The target was a sulfotransferase domain-containing protein from Symbiodinium.

Target sequence: MGERMFEGLWEVLGYNQYSVRTEPCYVKLDCRNWDSPVRFWFDFYSPEIHEEESRRAANRTLRLAGCVRNPLTMIASAYCYHHRGMEKWHPLFGRGEVVHMSPQVGLPYVAEQMTEMIENMTGLYEFERKDTLRIRYEIAVASSEGFDSEANRLLDFWLEGAQISPEDRQTALEGARIGDLHRHPGAQEPGHTNDADCEKTALRAAFAMPAPLLAKYQSFARRLGYPYTAEELLGTV

Starting minibinder sequence: GIDILKAEIKKTRYGTFVVYMYLDNGKEYIIHRPTLEKAKAVAEDLIDYLKDDEGLKDPSFTLDSVKIIL

Every structure and every verdict on binding here came from prediction, and none from measurement.

The first variant, R13->P, ranked higher than the starting design and became the incumbent. In its binder loop, the arginine had formed a salt bridge with target E53, but it also sat close to the target's positive R32 and R56. Proline packed against target W34 instead, and the binder shifted, bringing its Y14 onto target W34 and W41. Relief from charge repulsion may have outweighed the lost bridge.

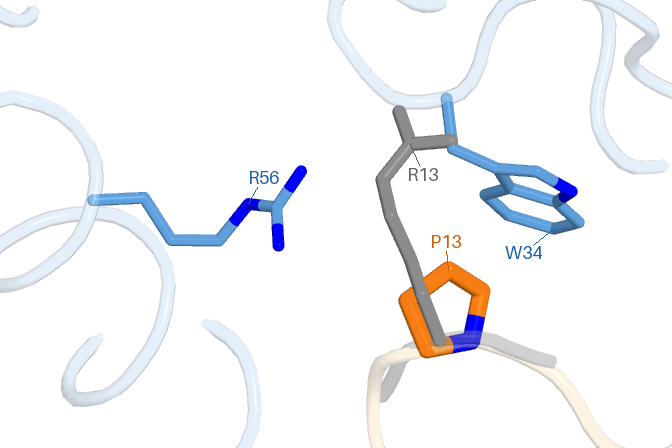
R13->P near target W34 and R56, with the old binder laid onto the new pose, the old side chain gray, the new one orange and target residues blue. In every panel, a dashed line is a polar contact in that particular model; the discussion ignores those that don't recur across predictions.

P13->L + I31->K + L46->F came out far behind in the prediction. No reliable pose emerged. In the incumbent, binder I31, on the third strand, and L46, on the helix, both rested against target W89. Putting a charge and a bulkier ring there may have spoiled the fit, although the loop proline was lost at the same time.

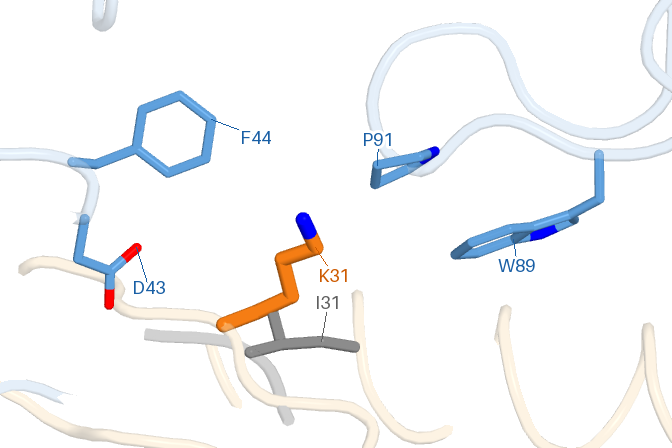
I31->K with target D43, F44, W89 and P91.

K10->R + Y14->S + K38->R was predicted to boost binding, and all three replacements were carried forward. Binder Y14 had spread across target W34, W41, I49 and their neighbors. As the pose shifted, the much smaller serine made hydrogen bonds to target W41, D43 and Y45, and binder T12 also bonded to D43. On the first strand, position 10 traded a salt bridge with target D30 for packing against V27, while helix position 38 kept its bridge to target E116. This variant alone could not show which replacement mattered.

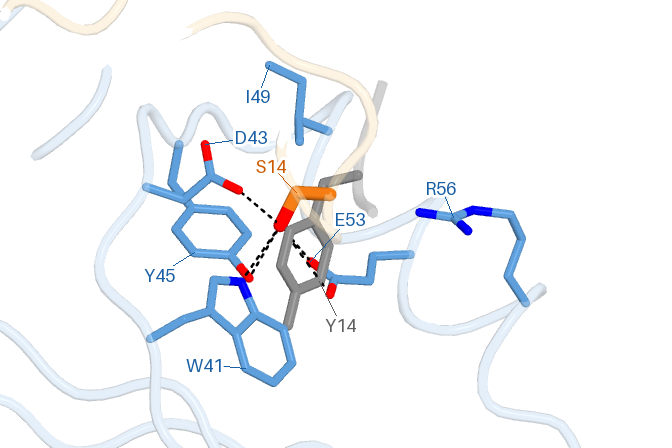
Y14->S with target W41, D43, Y45 and E53, the old binder laid onto the new pose.

D45->S ranked lower than the new incumbent. At this helix position, serine still made a hydrogen bond to target W89, so keeping that bond was not enough. Farther away, binder T12 left target Y26, and binder S14 lost its packing and backbone bond with target D43. The cost may have come from that loosening.

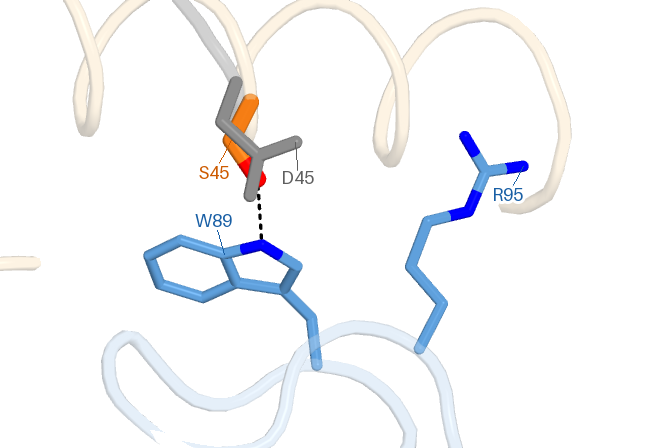
D45->S beside target W89 and R95.

S14->Q + R33->M + D48->Y also ranked worse. Glutamine lay against target W41 and E53 but gave up the serine's hydrogen bonds. Binder positions 33 and 48 only grazed the target before and after, which made the longer loop side chain the likeliest cause, though not a proven one.

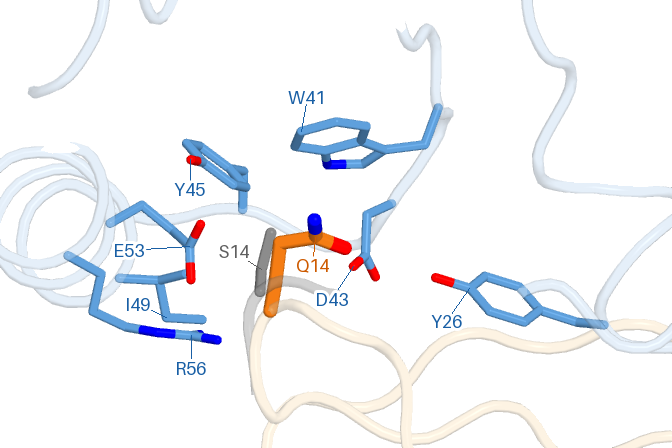
S14->Q among target W41, D43, Y45 and E53.

P13->R, a return to the starting residue, was predicted to diminish binding. Arginine regained its salt bridge with target E53, but lost the proline's contact with target W34 and again approached a positive charge, this time target R60. Next door, binder S14 lost part of its hold on target D43 and Y45. Proline had now beaten arginine in two settings, perhaps because it was compact and uncharged.

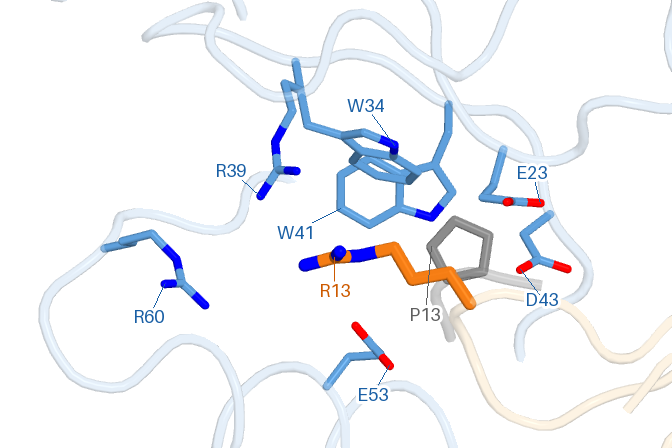
P13->R with target W34, W41, E53 and R60.

P13->R + D45->Q + D48->P ranked far lower. The binder could not be placed with confidence, so there were no new contacts to read. Besides restoring the less favored arginine, the variant altered a hydrogen-bond partner of target W89 and put proline into the helix, where it tends to disrupt the backbone. Any of these could have contributed.

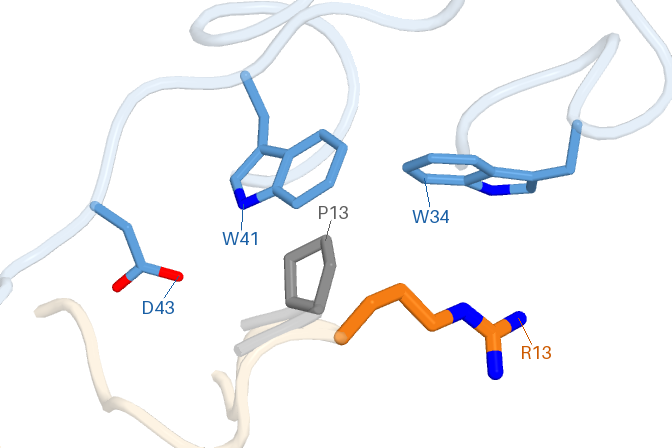
P13->R near target W34, W41 and D43, with the variant laid onto the earlier design's pose.

P34->L fell far behind in the prediction. Binder P34, in the loop between the third strand and the helix, had packed against target F44, and with leucine there was no dependable pose. Since leucine is also hydrophobic, the proline's shape or its restraint on the backbone probably mattered.

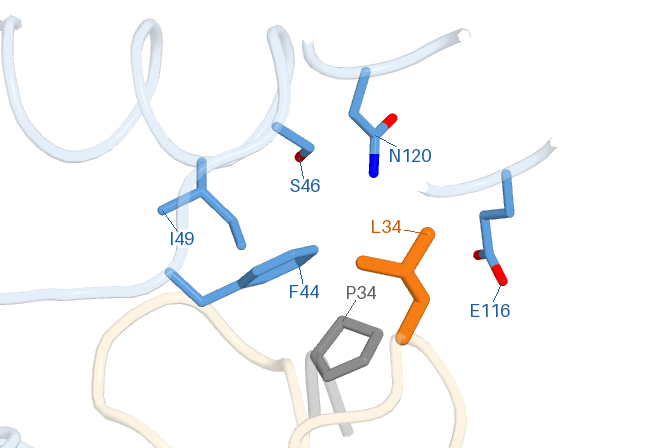
P34->L with target F44, I49 and E116.

S14->D was predicted to diminish binding sharply. Aspartate formed salt bridges with target R39 and R56, but it also came close to the negative target E53. The serine's hydrogen bonds disappeared, binder T12 let go of target D43, and binder P13 left target W41. On a surface of mixed charge, new salt bridges apparently could not pay for repulsion and a disturbed loop.

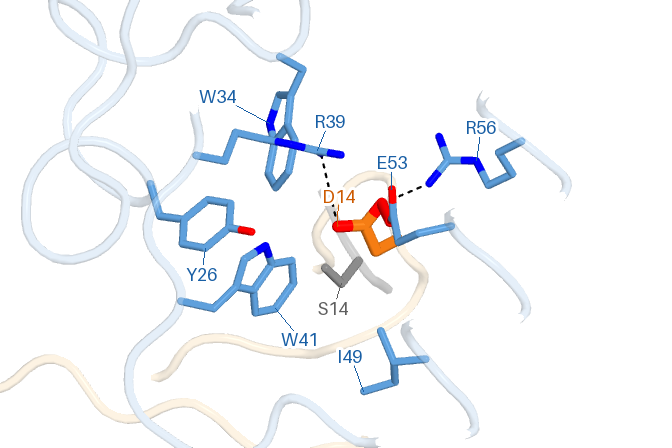
S14->D among target R39, W41, E53 and R56.

S14->G + D53->E came out ahead in the prediction and became the incumbent. Glycine exchanged the serine's contacts for a backbone hydrogen bond to target R56. Binder T16 settled against target D43, although binder P13 left target W34. On the helix, the longer acid at binder position 53 kept the salt bridge with target R95. Glycine's flexibility may have let the loop sit better, but neither replacement was tested alone.

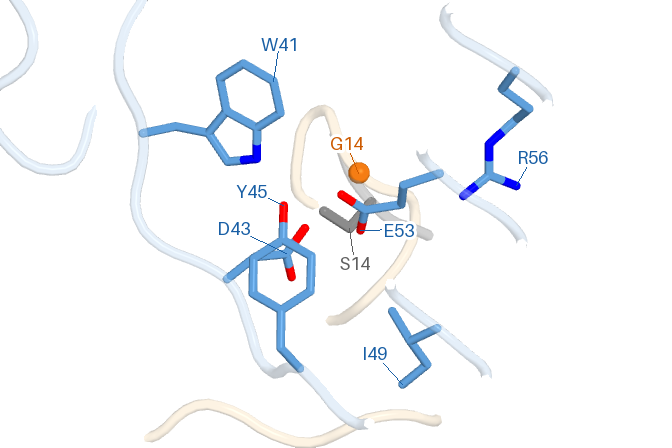
S14->G with target W41, D43, Y45 and R56.

R38->K + D52->N ranked far worse than that incumbent. Lysine still bridged to target E116, whereas the neutral asparagine lost the bridge to target R95 and hardly reached it. Binder D45 and D48 paired with R95 instead, without rescuing the variant. The lost charge was an obvious suspect, but the two helix replacements could not be separated here.

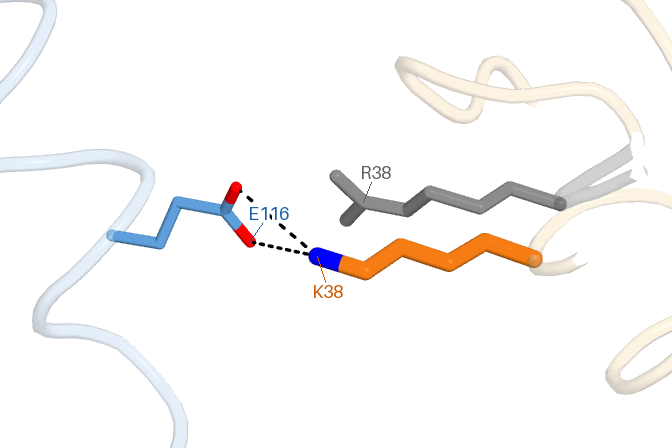
R38->K opposite target E116.

E8->L + Y20->W ranked about level, and the incumbent stayed. Neither strand position had been in steady contact with the target. Leucine remained out of contact, while tryptophan reached target K28 and binder H32 lost its packing against target F44. That gain and loss may have offset each other.

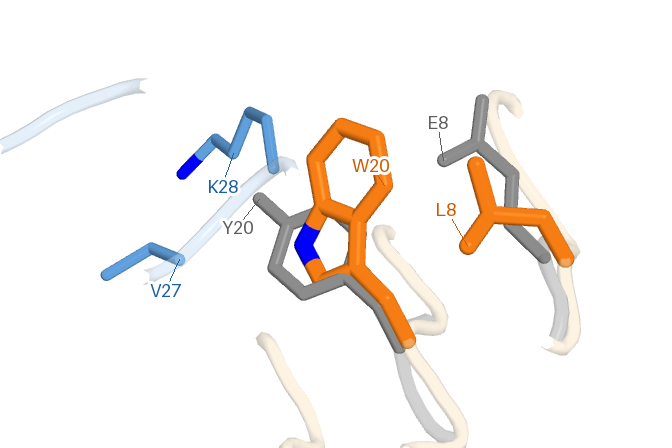
E8->L + Y20->W with target V27 and K28.

T12->V + P13->E + E53->K came out far behind in the prediction. It yielded no trustworthy pose. Valine removed the hydroxyl suited to binder T12's hydrogen bond with target D43, and glutamate put a charge where proline had lain against target Y26 and W41. Lysine reversed a charge that had paired with target R95. Each was a plausible cause, and their shares were unknown.

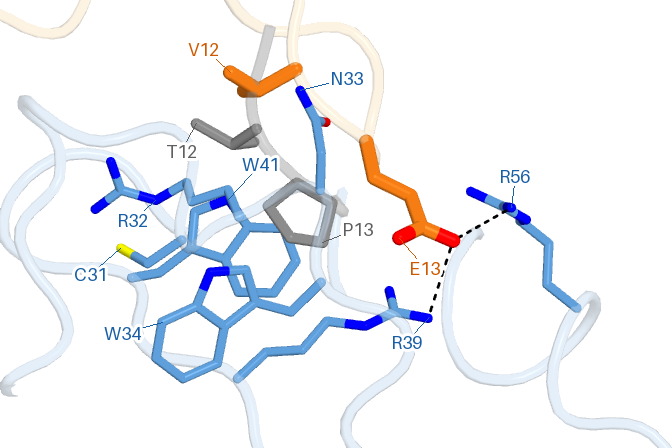
T12->V + P13->E near target W34, R39, W41 and R56.

R38->K, on its own, ranked far lower. The salt bridge with target E116 survived, but the distant backbone bond from binder G14 to target R56 was lost. Arginine's broad, flat charged group may have held a geometry that lysine could not, though the local contacts did not explain so large a drop. This replacement could therefore have accounted for the earlier result with D52->N.

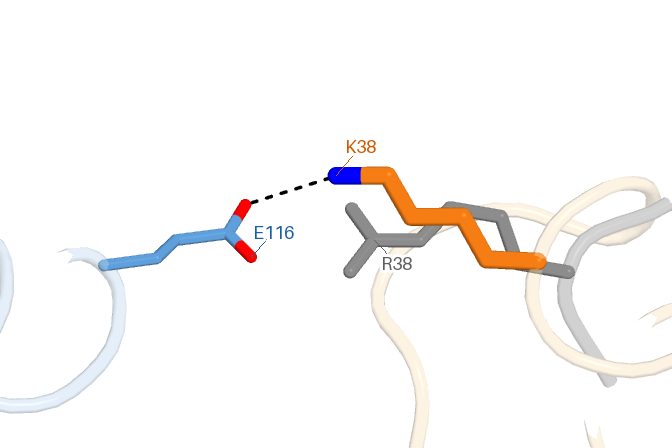
R38->K beside target E116.

R38->F + D45->S + Y49->P was predicted to diminish binding greatly. No convincing complex was found. Phenylalanine could not form a salt bridge with target E116, and serine at position 45 had already ranked lower alone. Proline removed a ring that had lain against target K88, W89 and R95, and may also have distorted the helix.

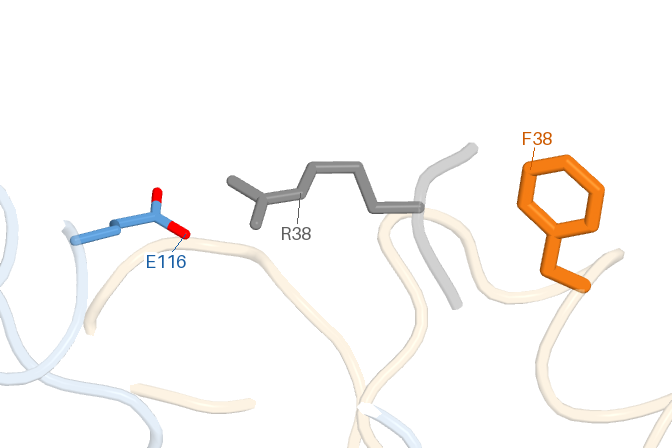
R38->F near target E116, with the variant laid onto the earlier design's pose.

I31->R ranked far worse. The isoleucine had nestled against target W89 and P91, and arginine left the binder without a well-defined placement. This single replacement echoed the earlier variant containing I31->K, suggesting that this nonpolar patch had little tolerance for a long, positive side chain.

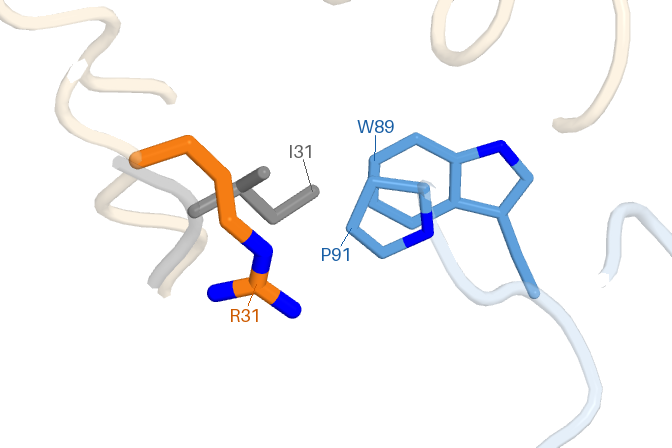
I31->R with target W89 and P91.

E28->Y landed far behind in the prediction. Neither residue at this third-strand position touched the target steadily, yet the pose shifted. The contacts did not explain the result.

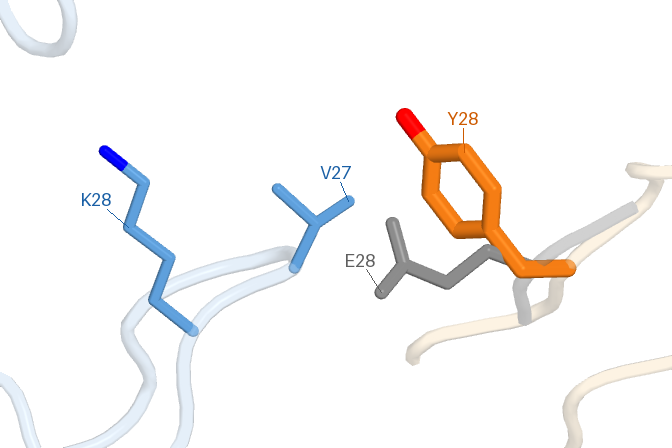
E28->Y with target V27 and K28.

I30->K + D52->G ranked lower. Lysine gave the third strand a new contact with target V20, while glycine gave up the packing and salt bridge with target R95. The pose shifted, and binder D45 paired with R95 instead. Losing the acid, or loosening the helix with glycine, may have been costly, but the lysine could not be excluded as a cause.

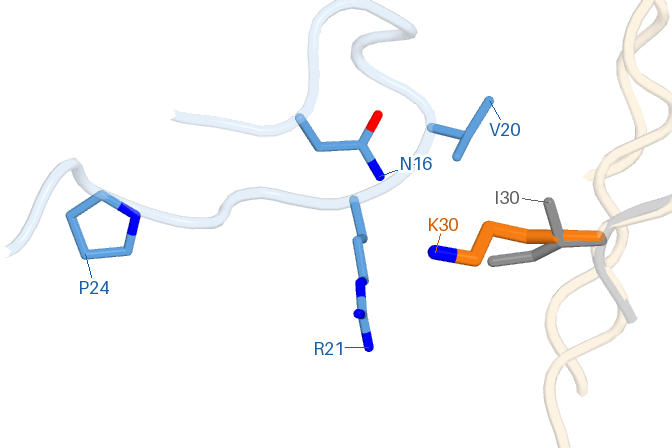
I30->K near target N16, V20, R21 and P24.

The best design overall was thus the incumbent established by S14->G + D53->E. It differed from the start by K10->R + R13->P + Y14->G + K38->R + D53->E, ranked far higher than the start, and had a confidently predicted interface.

Final sequence: GIDILKAEIRKTPGGTFVVYMYLDNGKEYIIHRPTLERAKAVAEDLIDYLKDEEGLKDPSFTLDSVKIIL

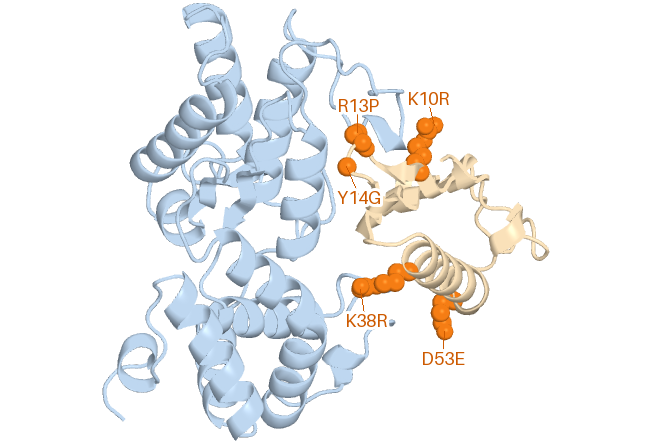
The whole final complex, with the target pale blue, the binder pale orange and the side chains that differ from the start as orange spheres.

So what did this target want from a binder? The predictions favored a hydrophobic and aromatic cluster around target W89 and P91, built from binder Y29, I31, V42, L46 and Y49, with binder D45 adding a hydrogen bond to W89. Beside it, the best design offered the acids D52 and E53 to target R95, although their individual worth was never isolated. The evidence was firmer opposite target E116, where arginine at binder position 38 was strongly preferred to lysine.

Near target W41, D43 and R56, the predictions favored a compact, uncharged binder loop: proline at 13, glycine or serine at 14, and the flanking T12 and T16 making hydrogen bonds to D43. Binder H32 and P34 completed the interface against target F44, and leucine was no substitute for that proline.

The predictions argued against arginine at binder position 13, aspartate at 14, tyrosine at 28, positive charge at 31 and serine at 45. Both variants with a new helix proline also ranked far lower, though each carried other replacements. Above all, they favored side chains that suited their whole neighborhood, since a variant could keep a salt bridge, or gain one, and still fall behind.